# Nanobody variants against the molybdopterin synthase sulfur carrier subunit

The target is the molybdopterin synthase sulfur carrier subunit from Gammaproteobacteria.

Target sequence: MTIKLCFFARFREKLAINEESYTLESTTCTVEQLLMQLAARGEVWSSLFDGSQNVLVAINQNMATLTSSVSDGDEVAFFPPVTGG

Starting nanobody, numbered sequentially rather than by an antibody scheme: DVQLVESGGGLVQAGGSLRLSCAASGFTFGRTSMYWGRQAPGKGREWVSGIDSDGSFTAYASSVKGRFTISRDNAKNTLYLQMNNLKPEDTALYYCVKRDLTTDPDTYTITFTNYWGQGTQVTVSS

Computed backbone of the complex, before any changes:
């Protein structure tokens, strides 16, 4: 499957990209599995997606949980929680 | 209390193999994603390989893909890393990591809490 990854705020800043077309061999995956695959890229990706960073995930502009499914053509957005508290 | 005890490290010649084990206790192992990290002398920690709770999904750093295999035995509460075709660059202290992820149902915030073991030393001579 092919999905669009969108990165906001410190995710965009640390990665130096705002979006990426991402291809997986599977037809679907969970948000948890996607996070693990992004962390496997190493370096900044590991620190953002399998470290001490909190993250919010949206699929097609709807907030998602770890068990939410990602499918072909989905837009998946990553952004930090509100820091003002 | 969470305990992660790594074993199986040692000195091995380049091209050799080692199998690391991580004995886990103090939590429900079969419901928890796990991973291996490593730290070479004078370097930061490196993500090596991860596995989801039932073992159906695995991921590998590009530097080890094709050479290392992560696995788990949920009946024995044990995580494994089979390391083949070892290189001097693989020399590091290897850590088993318990990966806790939760989603807050009201805010949708995904929180990561990681627990590390003491590590097992792998030294690969040329």
């Amino acid at each position: 499957m092919t999905i669009k990854l969108c990165f906001f705020a410190r995710f965009r800043e640390k990665l130096a990209i705002n979006e990426e077309s991402y291809t997986l061999e599977s037809t679907t995956c969970t948000v948890e599995q996607l996070l693990m695959q992004l962390a496997a890229r190493g370096e900044v990706w590991s620190s953002l997606f399998d470290g001490s960073q909190n993250v919010l995930v949206a699929i097609n502009q709807n907030m998602a949980t770890l068990t939410s499914s990602v499918s072909d053509g989905d837009e998946v957005a990553f952004f930090p929680p509100v820091t003002g508290g | 209390d969470v305990q992660l005890v790594e074993s199986g490290g040692g000195l091995v010649q380049a091209g050799g193999s080692l199998r690391l084990s991580c004995a886990a206790s103090g939590f429900t192992f079969g419901r928890t994603s796990m991973y291996w990290g490593r730290q070479a002398p004078g370097k930061g920690r490196e993500w090596v390989s991860g596995i989801d709770s039932d073992g159906s999904f695995t991921a590998y750093a590009s530097s080890v893909k094709g050479r290392f295999t992560i696995s788990r035995d949920n009946a024995k509460n044990t995580l494994y890393l089979q390391m083949n075709n070892l290189k001097p660059e693989d020399t590091a202290l290897y850590y088993c990591v318990k990966r806790d992820l939760t989603t807050d149902p009201d805010t949708y915030t995904i929180t990561f809490t990681n627990y590390w073991g003491q590590g097992t030393q792998v030294t690969v001579s040329s």

Structures and outcomes alike are computed: a prediction, not an assay, decides each verdict.

## 1. Ser56Arg + Arg99Lys + Tyr108His

The binder's Ser56 (CDR2) grazes target Gln33. In CDR3, Arg99 forms a salt bridge with target Asp50, and Tyr108 rests on target Met63 and Thr65.

If these swaps are made, binding is likely to be poorer, so the starting design remains the incumbent. Arg56 finds no steady partner, Lys99 trades the salt bridge for a hydrogen bond to the backbone of target Asp50, and His108 reaches only target Met63. Either CDR3 loss could explain the decline.

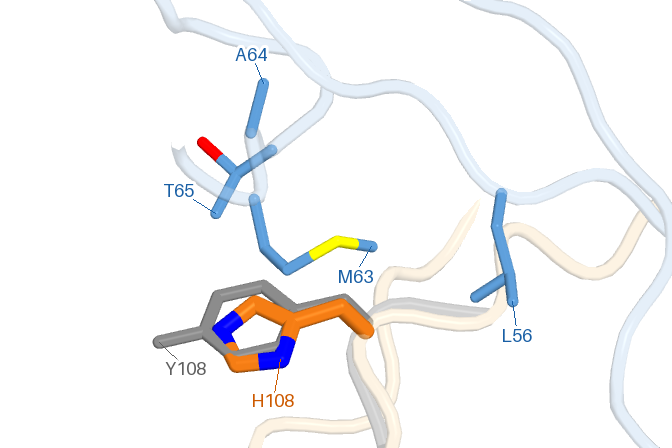
Binder swap Tyr108His, old side chain gray and new one orange, with target Leu56, Met63, Ala64 and Thr65 in blue. Throughout, dashed lines are the polar contacts of just the one model drawn; the text follows the consensus of the predictions, so the two can differ.

## 2. Asp54Ser + Thr109Ile + Phe112Met

The binder's Asp54 (CDR2) has no steady contact. In CDR3, Thr109 touches target Asn54 and Pro81, while Phe112 lies against target Phe49, Asp50, Gly51 and Val55.

Versus the incumbent, this variant is predicted to bind better, and all three swaps carry forward. Ile109 adds target Leu56, Met112 keeps only target Phe49 and Val55, and binder Leu101 gains target Glu32. The nonpolar pairing of isoleucine with leucine plausibly helps, though no swap is tested alone.

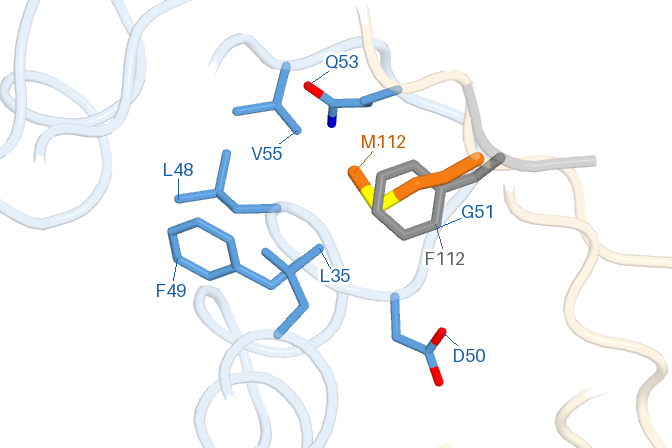
Binder swap Phe112Met near target Phe49, Asp50, Gly51 and Val55.

## 3. Ser33Gly + Phe57Pro + Ile109Leu

The binder's Ser33 (CDR1) hydrogen-bonds to target Glu32, and Phe57 (CDR2) covers Gln33, Met36 and Gln37 on a target helix. Ile109 meets target Asn54, Leu56 and Pro81.

The predicted effect is a large reduction in target engagement. Leu109 keeps the same partners, but Gly33 and Pro57 make no steady contact. Uncovering the helix is the likely cost, even though binder Thr58 picks up target Gln33 and Gln37.

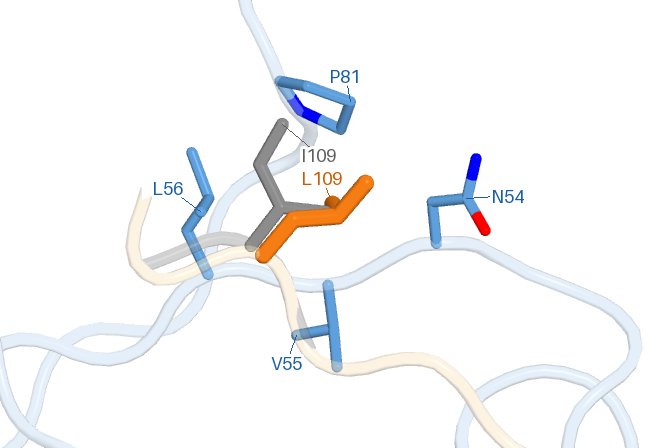
Binder swap Ile109Leu beside target Asn54, Val55, Leu56 and Pro81.

## 4. Tyr35Phe + Arg99Leu + Leu101Phe

The binder's Tyr35 (CDR1) touches target Asp50. Arg99 forms its salt bridge there and hydrogen-bonds to the backbone of target Phe49. Leu101 (CDR3) contacts target Glu32 and Leu66.

Modelled binding after these swaps is far worse than the incumbent's. Phe101 adds target Leu35, but Phe35 and Leu99 only brush target Asp50, and the binder's framework Trp47 loses target Met36 and Asp50. Replacing polar groups with hydrocarbon probably leaves the aspartate's charge poorly accommodated.

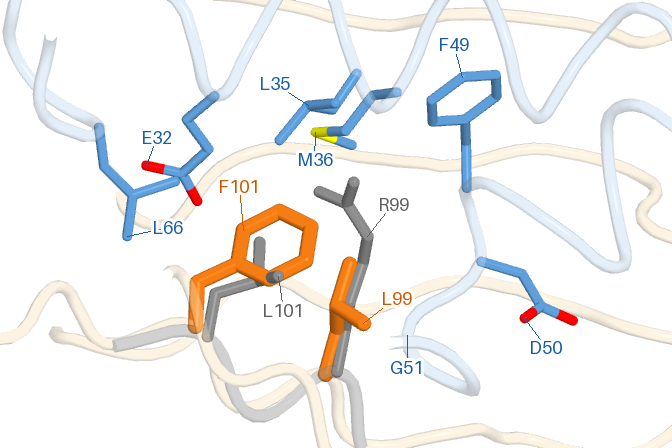
Binder swaps Leu101Phe + Arg99Leu with target Glu32, Leu35, Asp50 and Leu66.

## 5. Ile51Tyr + Asp52His + Arg99Ile

In CDR2, Ile51 grazes target Met36, and Asp52 lightly touches target Gln33 and Met36. Binder Arg99 engages target Phe49 and Asp50.

With these swaps, binding is expected to be much poorer. His52 settles against target Glu32, Gln33 and Met36, while Tyr51 stays marginal. Ile99 cannot form the salt bridge, and binder Trp47 also leaves target Asp50. Extra helix contact apparently fails to offset the losses at this loop.

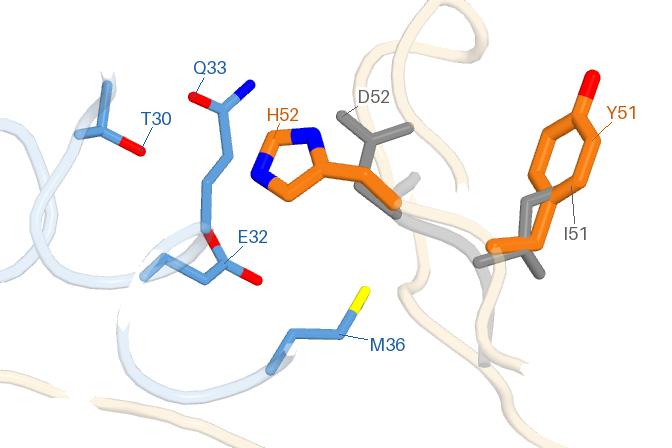
Binder swaps Asp52His + Ile51Tyr near target Thr30, Glu32, Gln33 and Met36.

## 6. Ala59Trp + Thr102Trp + Met112Leu

The binder's Ala59 (CDR2) sits on target Met36, Thr102 (CDR3) skims target Leu66, and Met112 contacts target Phe49 and Val55.

Against the incumbent, this variant is predicted to bind far worse. Trp59 spreads over target Met36, Gln37 and Ala40, while binder Phe57 loses that methionine. Trp102 gains nothing, and Leu112 touches only target Gly51. The bulky Trp59 may crowd its neighbor, or branched leucine may fit less well than flexible methionine.

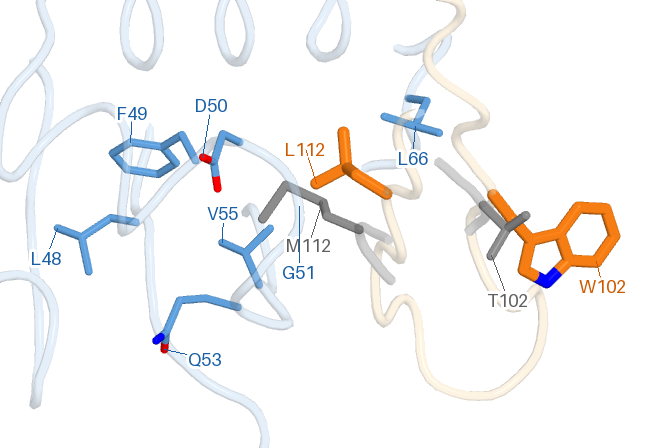
Binder swaps Met112Leu + Thr102Trp with target Phe49, Gly51, Val55 and Leu66.

## 7. Ser33Val + Asp52Asn + Leu101Met

The binder's Ser33 hydrogen-bonds to target Glu32, Asp52 brushes target Gln33 and Met36, and Leu101 touches target Glu32 and Leu66.

Computed target engagement improves, making this variant the incumbent. Val33 gives up the hydrogen bond but lies against target Glu32 and Met36. Asn52 also meets target Met36, and Met101 adds target Leu35. Binder Tyr35 now hydrogen-bonds to the backbone of target Met36, and binder Trp47 to target Ser46. Together the swaps seem to fit the helix more closely, and removing a negative charge near target Glu32 may help.

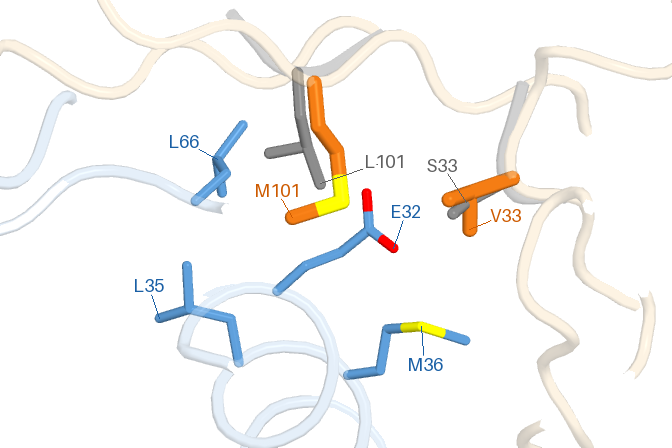
Binder swaps Leu101Met + Ser33Val beside target Glu32, Leu35, Met36 and Leu66.

## 8. Arg99Asn + Thr102Val + Ile109Phe

In this incumbent, Arg99 lies against target Asp50 without the salt bridge. Thr102 skims target Leu66, and Ile109 contacts target Asn54, Leu56 and Pro81.

Predicted binding after these swaps is worse than the incumbent's. Asn99 hardly reaches target Asp50 and Gly51, Phe109 loses target Asn54, and Val102 remains peripheral. Target Met36 exchanges binder Val33 and Tyr35 for binder Trp47 and Ala59, suggesting a less favorable seating on the helix.

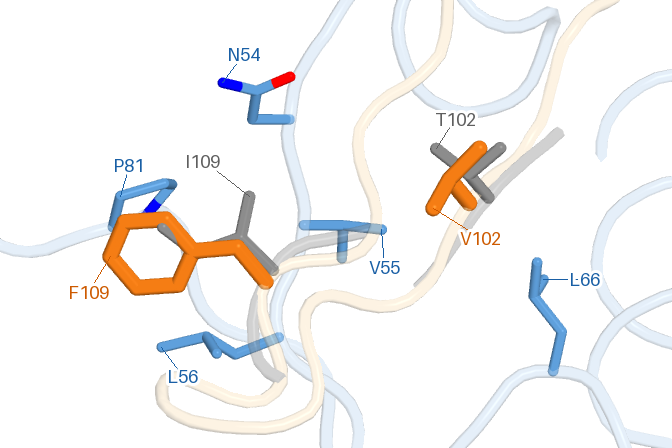
Binder swaps Ile109Phe + Thr102Val with target Asn54, Leu56, Leu66 and Pro81.

## 9. Tyr35Trp + Ile110Arg + Thr111Val

The binder's Tyr35 holds target Met36. In CDR3, Ile110 nestles among target Leu35, Val55, Val57 and Leu66, sharing a backbone hydrogen bond with that Val55. Thr111 grazes target Asn54.

If these swaps are made, binding is likely to be far poorer. The variant cannot be placed reliably on the target, so its contacts are unknown. A charged arginine in a hydrophobic patch is the leading suspect, although the larger Trp35 could also interfere.

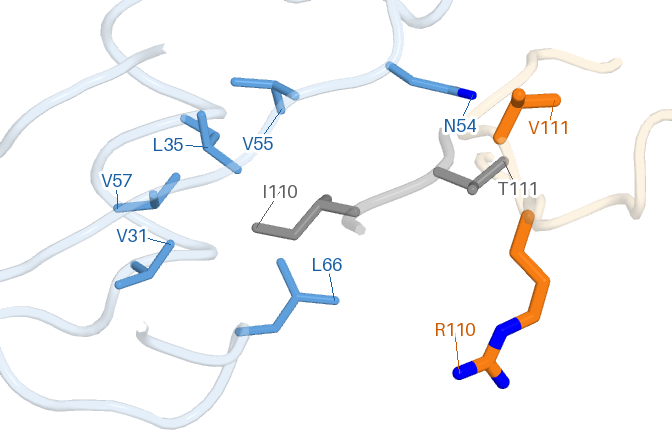
Binder swaps Ile110Arg + Thr111Val, laid onto the incumbent's pose, with target Leu35, Asn54, Val55, Val57 and Leu66.

## 10. Met101Trp + Thr102Leu + Asn114Ser

All three positions lie in CDR3. Met101 contacts target Glu32, Leu35 and Leu66, Thr102 skims target Leu66, and Asn114 hydrogen-bonds to the backbone of target Asp50.

Versus the incumbent, this variant is expected to bind much worse. Ser114 preserves the hydrogen bond, Leu102 stays marginal, and Trp101 adds target Met36. However, binder Tyr35 and Trp47 lose their hydrogen bonds to the target, perhaps because the new indole pushes the surfaces out of alignment.

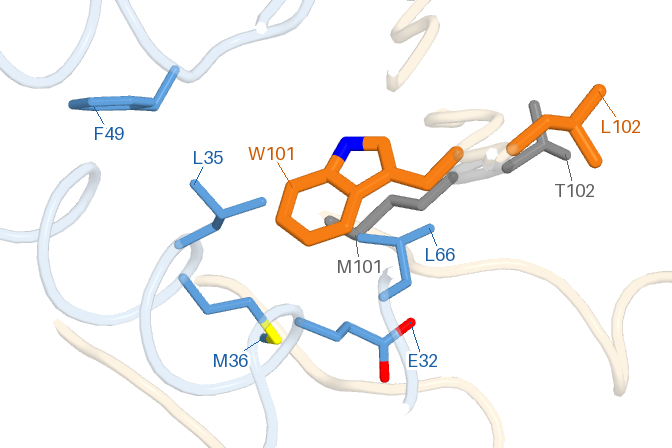
Binder swaps Met101Trp + Thr102Leu near target Glu32, Leu35, Met36 and Leu66.

## 11. Asn52Ser + Phe57Ala + Tyr108Gly

The binder's Asn52 touches target Met36, Phe57 covers target Gln33, Met36 and Gln37, and Tyr108 rests on target Met63 and Thr65.

Predicted target engagement falls sharply. Ser52 and Ala57 contact only target Gln33, while Gly108 just brushes target Val55, Leu56 and Ala64. Removing both aromatic rings probably strips broad packing surfaces from two separate parts of the interface.

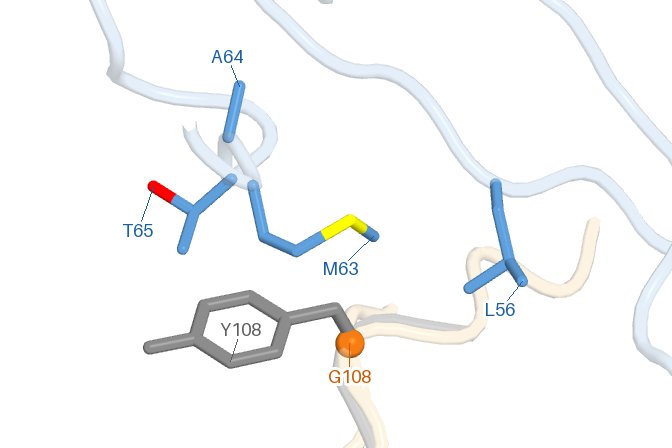
Binder swap Tyr108Gly beside target Leu56, Met63, Ala64 and Thr65.

## 12. Tyr35Phe + Gly50Ala + Thr111Ala

The binder's Tyr35 lies against target Met36 and hydrogen-bonds to its backbone. Gly50 (CDR2) grazes the same residue, and Thr111 grazes target Asn54.

Modelled binding after these swaps is worse than the incumbent's. Phe35 retains the packing but lacks the hydroxyl for the hydrogen bond, and both alanines remain marginal. That lost bond is the simplest explanation, though the alanines may contribute.

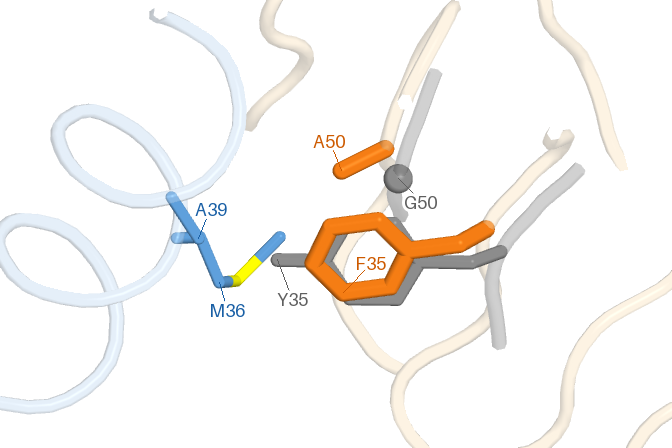
Binder swaps Tyr35Phe + Gly50Ala with target Met36 and Ala39.

## 13. Phe57Leu + Met101Glu + Tyr108Lys

The binder's Phe57 covers the target helix, Met101 contacts target Glu32, Leu35 and Leu66, and Tyr108 meets target Met63 and Thr65.

With these swaps, binding is expected to be far poorer. No dependable arrangement of the complex emerges, so contacts cannot explain the result. Chemically, Glu101 would bring a negative charge beside a target glutamate and two leucines, and both aromatic rings are gone.

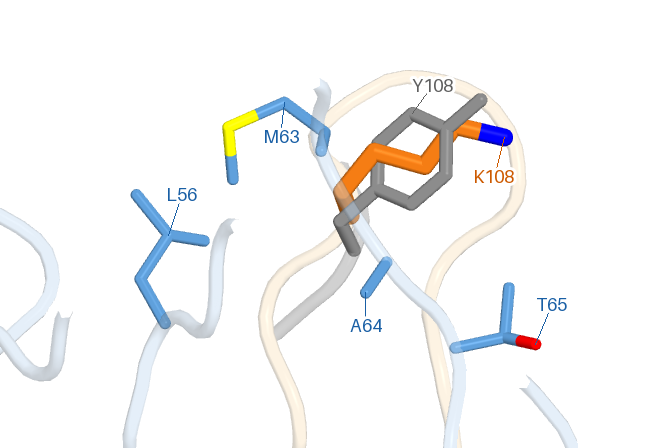
Binder swap Tyr108Lys near target Leu56, Met63, Ala64 and Thr65.

## 14. Gly50Val + Ile51Phe + Thr103Gln

The binder's Gly50 and Ile51 lightly touch target Met36. Thr103 (CDR3) contacts target Thr65 and hydrogen-bonds to the backbone of target Leu66.

Against the incumbent, this variant is predicted to bind far worse. Gln103 adds a hydrogen bond to the backbone of target Ala64, and Phe51 has no steady partner. Val50 meets target Met36, but binder Tyr35 loses its hold there and binder Trp47 loses its bond to target Ser46. Added bulk in CDR2 may displace them.

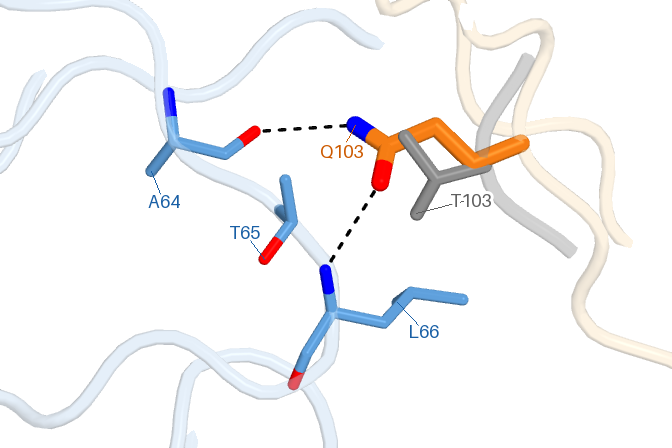
Binder swap Thr103Gln beside target Ala64, Thr65 and Leu66.

## 15. Phe57Gln + Tyr108Asp + Ile110Val

The binder's Phe57 lies along the target helix, Tyr108 rests on target Met63 and Thr65, and Ile110 sits among target Leu35, Val55, Val57 and Leu66.

Computed target engagement is greatly reduced, and the binder's placement is too uncertain to assign contacts. Replacing two rings with polar groups while shortening the isoleucine plausibly removes too much nonpolar surface.

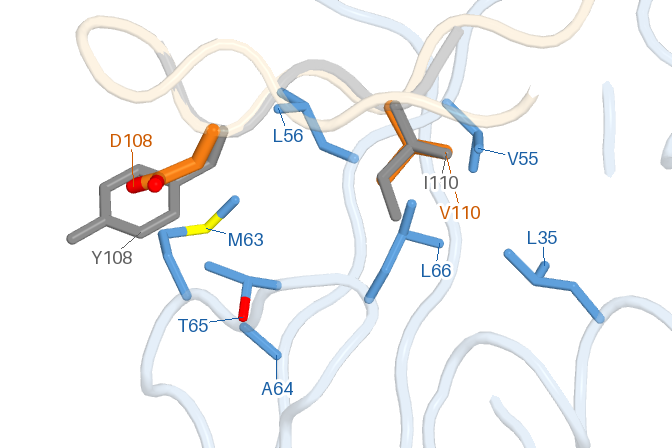
Binder swaps Ile110Val + Tyr108Asp with target Leu35, Val55, Met63, Thr65 and Leu66.

## 16. Phe57Ala + Tyr108Gly + Met112Phe

The binder's Phe57 covers target Gln33, Met36 and Gln37, and Tyr108 contacts target Met63 and Thr65. In this incumbent, Met112 touches target Phe49 and Gly51.

Predicted binding after these swaps is far worse than the incumbent's. Phe112 reaches target Leu35, Gly51 and Val55, but Ala57 keeps only target Gln33, and Gly108 makes only glancing contact. Variant 11 shares both truncations and fares similarly, which implicates the pair without separating them.

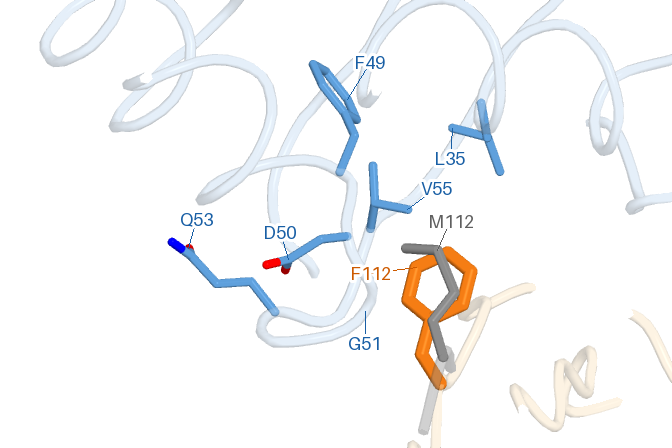
Binder swap Met112Phe near target Leu35, Phe49, Gly51 and Val55.

## The resulting design

Variant 7 is the overall best and is predicted to bind far better than the start. It carries Ser33Val + Asp52Asn + Asp54Ser + Leu101Met + Thr109Ile + Phe112Met.

Final sequence: DVQLVESGGGLVQAGGSLRLSCAASGFTFGRTVMYWGRQAPGKGREWVSGINSSGSFTAYASSVKGRFTISRDNAKNTLYLQMNNLKPEDTALYYCVKRDMTTDPDTYIITMTNYWGQGTQVTVSS

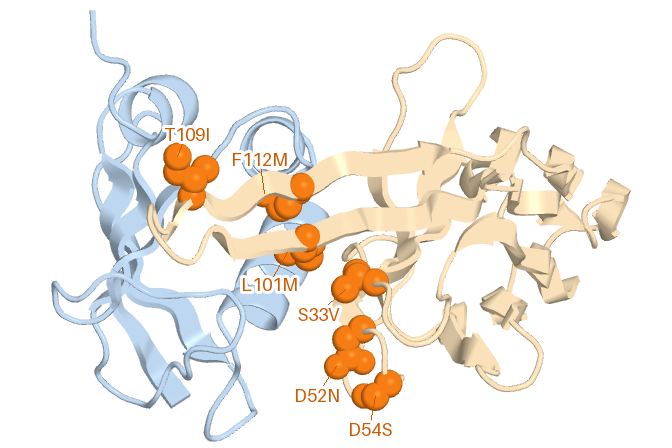
The whole final complex, target pale blue and binder pale orange, with side chains that differ from the start as orange spheres.

## What this target wants from a binder

Because the swaps come in groups, preferences at single positions are inferences. Along the target helix from Glu32 to Gln37, the predictions favor nonpolar cover from binder Val33, Met101 and an aromatic Phe57, with neutral Asn52 alongside. They also favor keeping the hydrogen bonds from binder Tyr35 and Trp47 to target Met36 and Ser46, respectively.

In CDR3, the favored arrangement puts Ile110 in the patch of target Leu35, Val55, Val57 and Leu66, Ile109 against target Leu56, and flexible Met112 beside target Phe49. An aromatic Tyr108 covers target Met63 and Thr65. Polar binder residues complete the interface: Arg99 and Asn114 at target Asp50, and Thr103 at the backbone of target Leu66.

The predictions argue against charges at binder positions 101 and 110, removing the rings at 57 and 108, replacing Arg99, and adding bulk at binder positions 50 or 59. Larger side chains often gain a contact of their own while established ones disappear, so the whole interface needs checking after each swap.